The target is threonine-phosphate decarboxylase from Eubacteriales.

Target sequence, whose residues are cited without a prefix: MKILGKQPSREKCAESGWFATDYLLDAPIDKAFILSLRPLGSFVYLDMLKEPFFKIENDYYMIKGVQGKDYFRIAVHGKHEDELQRLEEFLYSGQKKE

Starting antibody Fv, numbered sequentially along its heavy (H:) and light (L:) chains: VH: QVQLQESGPGLVKPSETLSLTCTVSGSRVSFDIWHWVRQAPGKGLEWLGVIASGEVTQYNTPFTSRLTISVDTSKNQFSLKLSSVTAADTAVYYCARGKGYAIDHWGQGTLVTVSS VL: EIVLTQSPDFQSVTPKEKVTITCRASQSVSSRLHWYQQKPDQSPKLLIKHASTLASGIPSRFSGSGSGTDFTLTINSLEAEDAATYYCQQLYSLTLTFGQGTKLEIK

Structure prediction before any mutation:
Amino acid sequence: MKILGKQPSREKCAESGWFATDYLLDAPIDKAFILSLRPLGSFVYLDMLKEPFFKIENDYYMIKGVQGKDYFRIAVHGKHEDELQRLEEFLYSGQKKE
Amino acid sequence: QVQLQESGPGLVKPSETLSLTCTVSGSRVSFDIWHWVRQAPGKGLEWLGVIASGEVTQYNTPFTSRLTISVDTSKNQFSLKLSSVTAADTAVYYCARGKGYAIDHWGQGTLVTVSS
Amino acid sequence: EIVLTQSPDFQSVTPKEKVTITCRASQSVSSRLHWYQQKPDQSPKLLIKHASTLASGIPSRFSGSGSGTDFTLTINSLEAEDAATYYCQQLYSLTLTFGQGTKLEIK
Repeated sequence: MKILGKQPSREKCAESGWFATDYLLDAPIDKAFILSLRPLGSFVYLDMLKEPFFKIENDYYMIKGVQGKDYFRIAVHGKHEDELQRLEEFLYSGQKKE
Repeated sequence: QVQLQESGPGLVKPSETLSLTCTVSGSRVSFDIWHWVRQAPGKGLEWLGVIASGEVTQYNTPFTSRLTISVDTSKNQFSLKLSSVTAADTAVYYCARGKGYAIDHWGQGTLVTVSS
Repeated sequence: EIVLTQSPDFQSVTPKEKVTITCRASQSVSSRLHWYQQKPDQSPKLLIKHASTLASGIPSRFSGSGSGTDFTLTINSLEAEDAATYYCQQLYSLTLTFGQGTKLEIK
């Protein structure tokens, strides 16, 4: 599973200074991808829904998405853009596996 | 701190649509898990449905044809619409935040009476 | 639909005694079973999540146990303010359900 690109999210953030970015994927999000994100923070995975929802949250950013979609979202405050860059490096390095 | 406040009419006529709004502070409505639960007078709790990610909904079986849960990200609100109401829909309605598989924050509740 | 059946429906209890409330699920919910306290004219409050984890700010006299189908809420030394209705809740499959409730009153 590879990230094809990113774009600003259409989702409006309620809190000032936060912004969201959509990360487009070459395949639908599967369970293995979702579980690979568990180390990044507080992990929620509603695997019992018809469209399973997941969210990972830490002090710097929040990742969310839906299993089966071809994109996910990251929300981050502008003052933590360096943490977003580190997360992107993690995500891109994970793509070299298989 | 997450806070939830229900708002809407306390009286709704039979056959009309019950419409409630939950205003959220301390969390982003589009990034979290939100429930509606009701409690008829003197009765137990009844789950109505959930909205997650601002898009994914799931409704309790008796309500699938009458219930709509939606979000308004610009106002940081989520809403309930229950169509074709009867006296059996008279209840205190709670909005609530999900944490994992539990519900960790509840609004104060608002009584909606269905009566002519 | 997973039905949760609580026992007893009602119990009159003496302060400082140990109180046990049970919740039986119609099929396994693993550990995805939670407990709530609701005092008269108040919103429910989360007591225990995931069968046995105490929620933030909840006194240690409350505890939970069980997995699969049989779950227990225990109040080890009942206090007067514990008079309330208690509900179990699951979200293991498609629909979230609550037990019918257990009302505790002080003798």

All structures and changes in binding described here are predictions from a computational model, and none has been measured.

## Candidate 1: H:Ile33, L:Leu91 and L:Ser93

The first candidate combines H:Ile33 to Phe, L:Leu91 to Thr and L:Ser93 to Asn. It ranks far worse than the starting design, which remains the baseline.

In the baseline, H:Ile33 of CDR-H1 rests against the target's Leu46 and Phe53. In CDR-L3, L:Leu91 lies against Met48, which L:Ser93 only grazes. The candidate cannot be placed reliably on the target, so its contacts are unknown. A phenyl ring may crowd a site that suits isoleucine, and threonine offers Met48 less nonpolar surface, but no single substitution can be blamed.

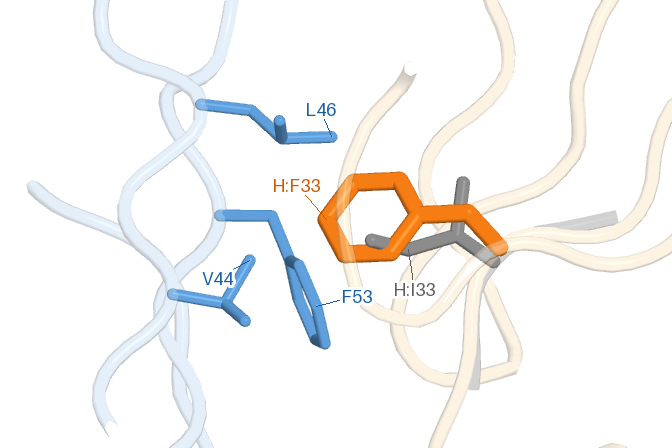
H:Ile33 to Phe is overlaid on the baseline pose near Val44, Leu46 and Phe53, with the old side chain gray, the new one orange and target residues blue. Each close-up shows one of several predicted models, with close polar atoms joined by dashes; the text goes by what most predictions agree on, which may be fewer bonds.

## Candidate 2: H:Val56

Changing H:Val56 to His in CDR-H2 is expected to give a much weaker binder, and the baseline stands.

The valine fits against Glu51 and Val66, whereas histidine yields no dependable model of the complex. A larger, more polar ring is plausibly a poor replacement for a compact aliphatic group here.

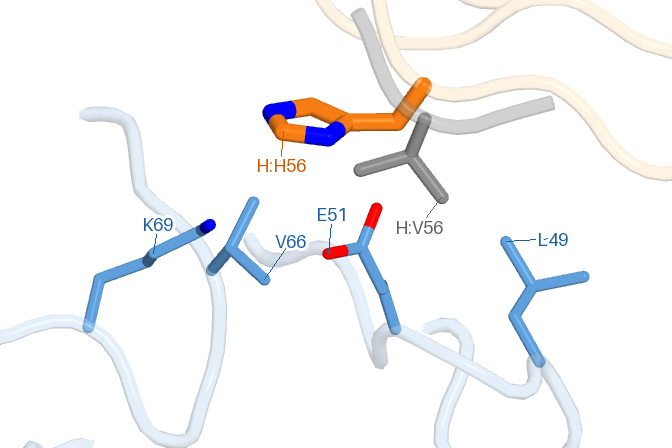
H:Val56 to His is shown with the target's Leu49, Glu51, Val66 and Lys69.

## Candidate 3: H:Ser53

With H:Ser53 to Asp, also in CDR-H2, the design ranks about level with the baseline, and the substitution is not kept.

Serine touches Phe53 and makes a backbone hydrogen bond to Lys64. Aspartate keeps the Phe53 contact and engages Lys64 through a salt bridge instead, but its carboxylate also approaches that of Glu11. Nearby, H:Phe31 trades its packing against Lys64 for a backbone hydrogen bond to Lys55. The gains and penalties may roughly cancel.

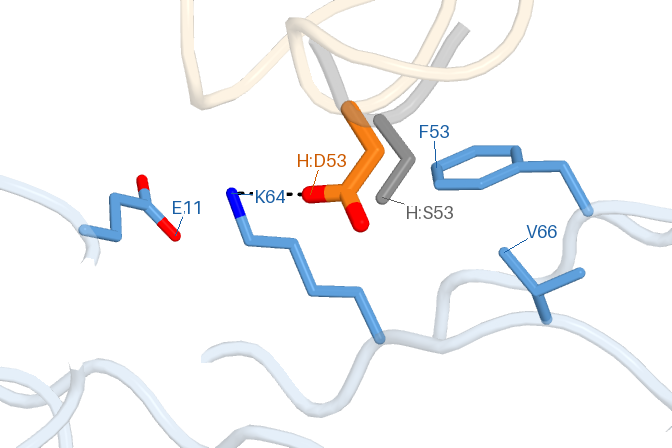
H:Ser53 to Asp appears among the target's Glu11, Phe53, Lys64 and Val66.

## Candidate 4: H:Phe31

The substitution H:Phe31 to Trp in CDR-H1 outperforms the baseline in silico and is carried forward.

Phenylalanine contacts Glu11, Met62, Lys64 and Ala75. The larger indole covers Met62, Ile63 and Lys64 on one target strand and Arg73, Ile74 and Ala75 on another. Tryptophan also hydrogen-bonds to Glu11 and, through its backbone, to Lys55. Broader coverage and a ring that can donate a hydrogen bond probably outweigh the loss of the backbone bond from H:Ser53 to Lys64.

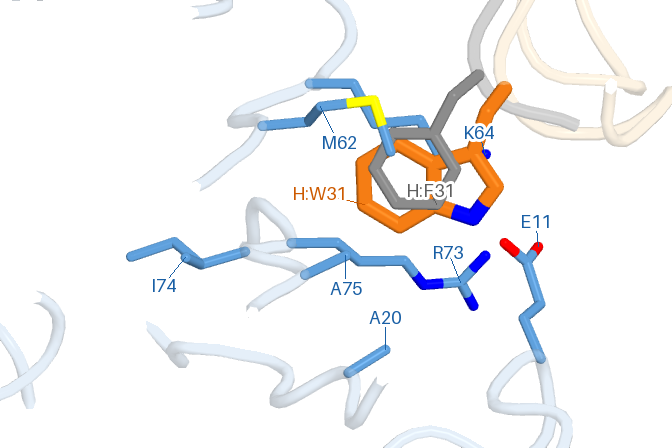
H:Phe31 to Trp is drawn with target residues including Glu11, Met62, Lys64, Arg73 and Ala75.

## Candidate 5: H:Ser53

The next substitution is H:Ser53 to Gly. This candidate is expected to be a much stronger binder and becomes the baseline.

Glycine gives up serine's contact with Phe53, and the backbone hydrogen bond to Lys64 returns. With no side chain and greater backbone freedom, it may let the loop settle against the target alongside H:Trp31.

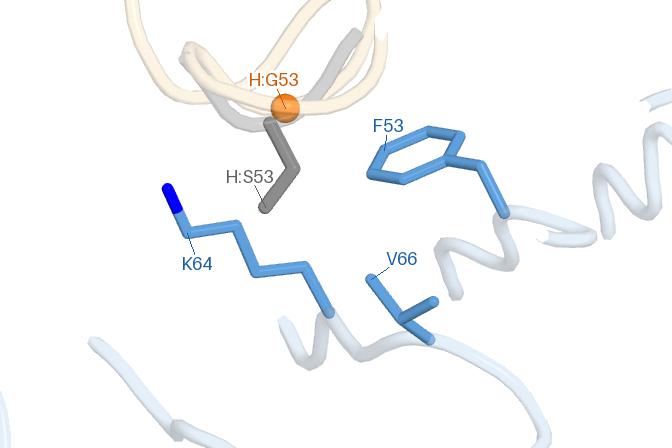
H:Ser53 to Gly is shown beside the target's Phe53, Lys64 and Val66.

## Candidate 6: H:Ser30, H:Trp31 and L:Leu91

Together, H:Ser30 to Lys, H:Trp31 to Glu and L:Leu91 to Phe underperform in silico by a wide margin, leaving the baseline unchanged.

H:Lys30 touches Glu11 but lacks serine's hydrogen bond to it. H:Glu31 forms a salt bridge with Arg73, yet of the surface that tryptophan covers it retains only Met62. L:Phe91 has little contact with Met48. Elsewhere, H:Arg28 leaves Trp18 and Met62 and H:Gly53 loses its bond to Lys64, although H:Tyr101 gains one to the Met48 backbone. Removal of the indole is a likely contributor, but this candidate does not isolate it.

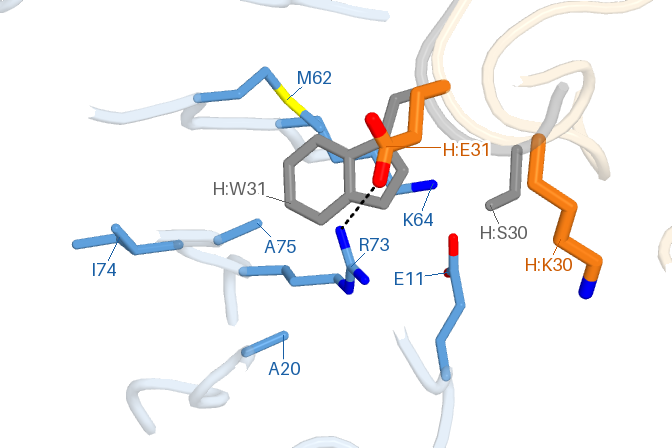
H:Trp31 to Glu and H:Ser30 to Lys are shown near the target's Glu11, Met62, Lys64 and Arg73.

## Candidate 7: L:Tyr92

Changing L:Tyr92 to Arg in CDR-L3 leaves predicted binding essentially unchanged, and tyrosine stays.

Either residue only brushes Met48. The position seems too peripheral for the difference between an aromatic and a charged side chain to matter.

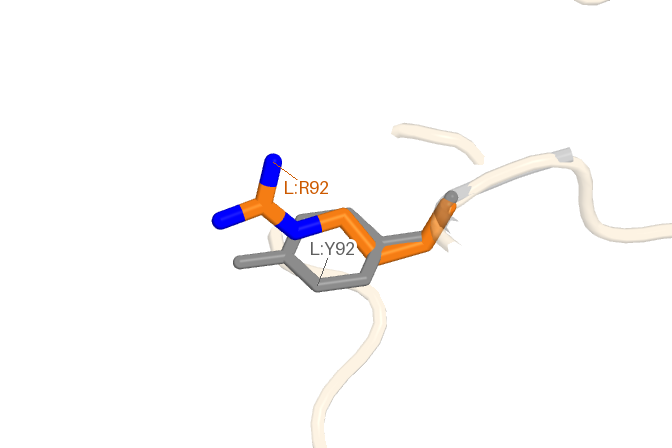
L:Tyr92 to Arg is shown with no target residue near enough to draw.

## Candidate 8: H:Tyr101, L:Leu91 and L:Leu94

This candidate carries H:Tyr101 to Lys, L:Leu91 to Phe and L:Leu94 to Ala. It ranks better, and all three substitutions enter the baseline.

In CDR-H3, H:Tyr101 lies against Leu46 and Met48 and hydrogen-bonds to the Tyr45 backbone. Lysine exchanges these contacts for a salt bridge with Asp47, which also pairs with L:Arg32. In CDR-L3, L:Leu94 merely skims Met48, Leu49 and Lys50, whereas alanine sits against Leu49 and makes a backbone-to-backbone hydrogen bond with Met48. The smaller side chain may allow the main chains to meet. L:Phe91 again loses most of leucine's contact with Met48. The new polar interactions could explain the gain, but the credit belongs to the combination.

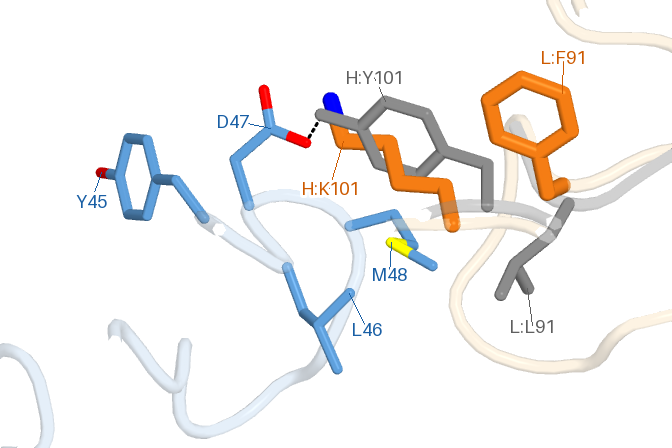
H:Tyr101 to Lys and L:Leu91 to Phe appear with the target's Tyr45, Leu46, Asp47 and Met48.

## Candidate 9: H:Val56

With H:Val56 to Leu, the design is expected to be a weaker binder, so valine is retained.

Both residues contact Glu51 and Val66, and the contacts alone do not explain the decline. Taken with the histidine result, it suggests that this site has little tolerance for side chains larger than valine.

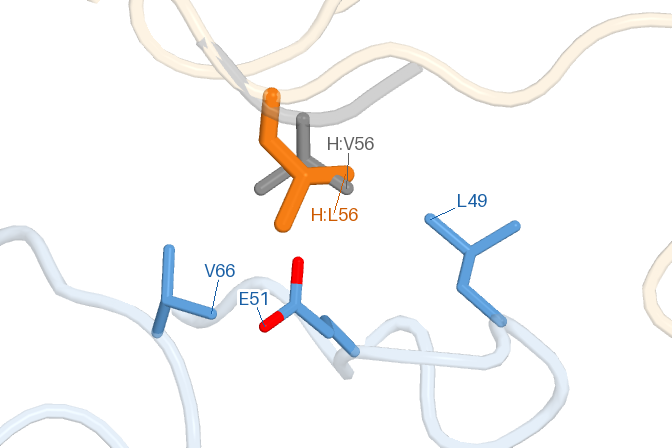
H:Val56 to Leu is drawn beside the target's Leu49, Glu51 and Val66.

## Candidate 10: H:Gly53

The substitution H:Gly53 to Ala ranks worse than the baseline and is set aside.

Alanine preserves the backbone hydrogen bond to Lys64 and adds contact with Phe53. Meanwhile H:Glu55 gains a salt bridge with Lys64 but comes close to the like-charged Glu11. That repulsion, or strain from accommodating a methyl group, may cost more than the added contacts return.

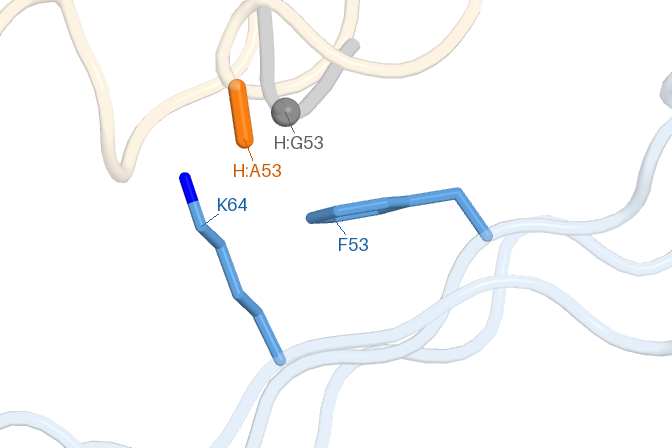
H:Gly53 to Ala is shown next to the target's Phe53 and Lys64.

## Candidate 11: H:Gly53

A candidate bearing H:Gly53 to Gln underperforms severely in silico, and the baseline keeps glycine.

No trustworthy binding geometry emerges, so the fate of the backbone bond to Lys64 is unknown. A long side chain probably lacks room where the loop runs so close to the target.

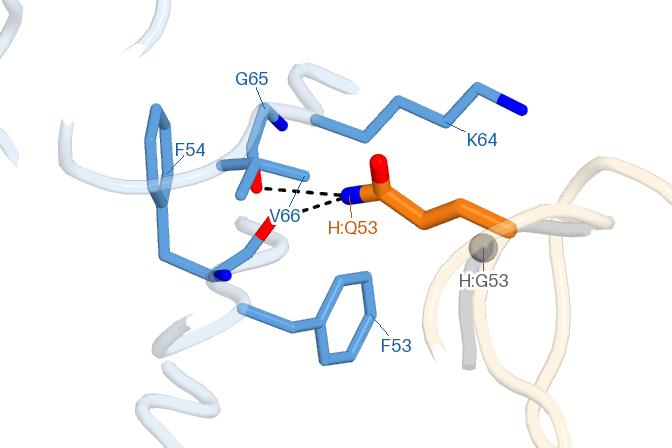
H:Gly53 to Gln appears with the target's Phe53, Phe54, Lys64, Gly65 and Val66.

## Candidate 12: H:Trp31

Returning H:Trp31 to Phe is expected to produce a weaker binder, so tryptophan remains.

Phenylalanine holds on to Met62, Lys64 and Ala75, but it cannot supply the hydrogen bond to Glu11 and no longer reaches Ile63, Arg73 or Ile74. The salt bridge between H:Arg28 and Glu15 also disappears. This mirrors candidate 4 and indicates that the preference for indole survives the intervening substitutions.

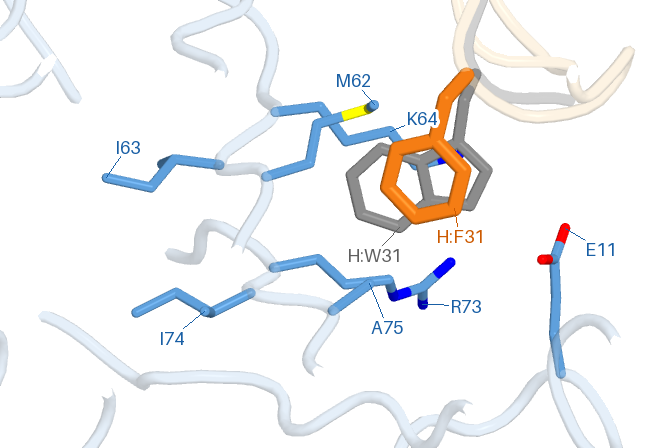
H:Trp31 to Phe is shown against the target's Glu11, Met62 through Lys64, and Arg73 through Ala75.

## Candidate 13: H:Asp32

Changing H:Asp32 to Glu in CDR-H1 makes little difference to the ranking, and the baseline stays as it is.

Either carboxylate forms a salt bridge with Lys55. The longer glutamate also approaches the target's Glu57, a potential repulsion with no evident net cost. Charge appears to matter more here than exact length.

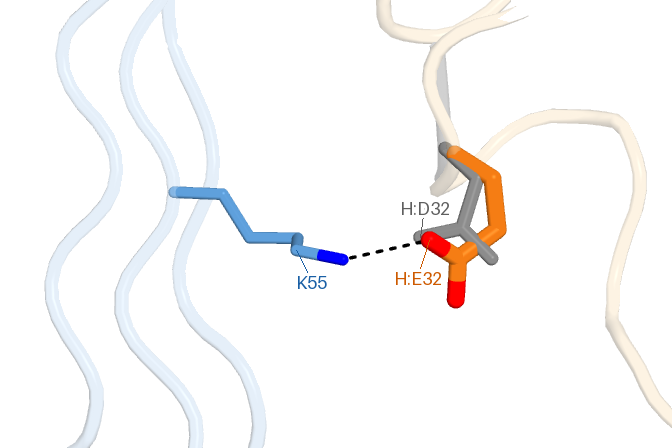
H:Asp32 to Glu is drawn with the target's Lys55.

## Candidate 14: L:Ser93

The CDR-L3 substitution L:Ser93 to Thr performs on a par with the baseline in silico and is not adopted.

Serine and threonine alike make only glancing contact with Met48, so the added methyl group apparently has nothing to fill or disturb.

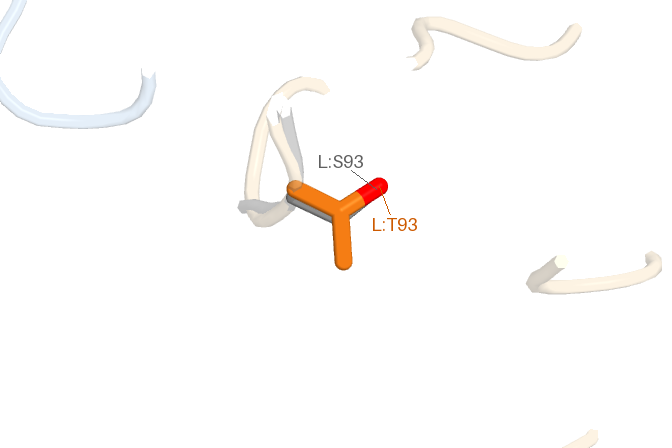
L:Ser93 to Thr is shown without target residues, as none lies close enough to draw.

## Candidate 15: H:Gly100

With H:Gly100 to Ile in CDR-H3, the candidate ranks far worse, and the baseline is unchanged.

Glycine lightly touches Val44 and Leu46, and isoleucine manages only slight contact with Val44. The clearer change is in the other chain, where L:Ala94 loses both its backbone bond with Met48 and its contact with Leu49. A bulky, branched residue may reshape CDR-H3 or shift the Fv enough to disengage CDR-L3.

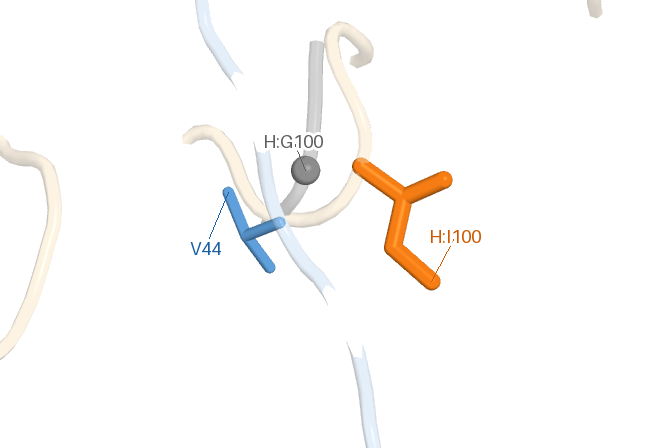
H:Gly100 to Ile appears beside the target's Val44.

## Candidate 16: H:Gly53

The design with H:Gly53 to Val is expected to be a far weaker binder and does not replace the baseline.

The backbone hydrogen bond to Lys64 persists, so, as with alanine, that bond alone cannot account for glycine's advantage. Around it, H:Ser30 loses its hydrogen bond to Glu11, H:Arg28 leaves Met62, and H:Trp31 exchanges Ile63 for Trp18. H:Glu55 meets Phe53 and draws near the negative charge of Glu11. Bulk at this position seems to disturb the seating of neighboring CDR-H1.

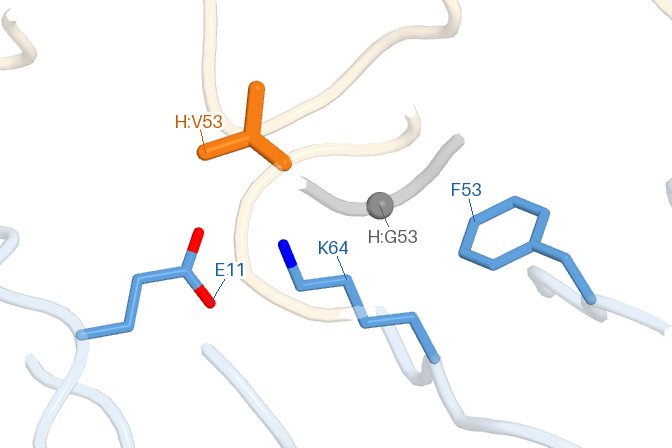
H:Gly53 to Val is shown with the target's Glu11, Phe53 and Lys64.

## The final design and the target's preferences

The best design overall is candidate 8, which carries H:Phe31 to Trp, H:Ser53 to Gly, H:Tyr101 to Lys, L:Leu91 to Phe and L:Leu94 to Ala. It ranks far better than the start, and its interface is predicted with confidence.

Final sequence: VH: QVQLQESGPGLVKPSETLSLTCTVSGSRVSWDIWHWVRQAPGKGLEWLGVIAGGEVTQYNTPFTSRLTISVDTSKNQFSLKLSSVTAADTAVYYCARGKGKAIDHWGQGTLVTVSS VL: EIVLTQSPDFQSVTPKEKVTITCRASQSVSSRLHWYQQKPDQSPKLLIKHASTLASGIPSRFSGSGSGTDFTLTINSLEAEDAATYYCQQFYSATLTFGQGTKLEIK

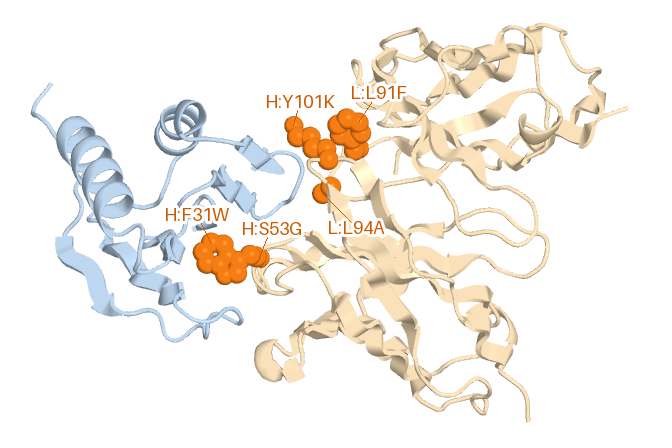
The final complex has the target in pale blue and the binder in pale orange, with side chains that differ from the start as orange spheres.

The predictions favor a large aromatic residue that can donate a hydrogen bond, H:Trp31, lying across the target's strands and reaching Glu11. Polar partners surround it: H:Ser30 bonds to Glu11 and Lys64, H:Arg28 pairs with Glu15, and either acidic residue at H:32 meets Lys55. Compact nonpolar residues cover the adjoining surface, with H:Ile33 and H:Ala52 on Phe53 and H:Val56 on Val66. At H:53 the preference is for glycine, whose backbone engages Lys64.

Along the target loop from Asp47 to Lys50, the favored arrangement has the positive charges of H:Lys101 and L:Arg32 at Asp47, the small L:Ala94 against Met48 and Leu49, and H:Gln58 bonded to the Lys50 backbone. The substitutions at H:101, L:91 and L:94 are supported only as a set, while L:92 and L:93 are indifferent to the changes tried.

The predictions argue against replacing H:Trp31 with a smaller ring, enlarging H:Val56, adding a side chain at H:Gly53 or placing bulk at H:Gly100. On this target, extra size is favored where it covers the strand surface, and disfavored where the binder's loops appear to need a close approach.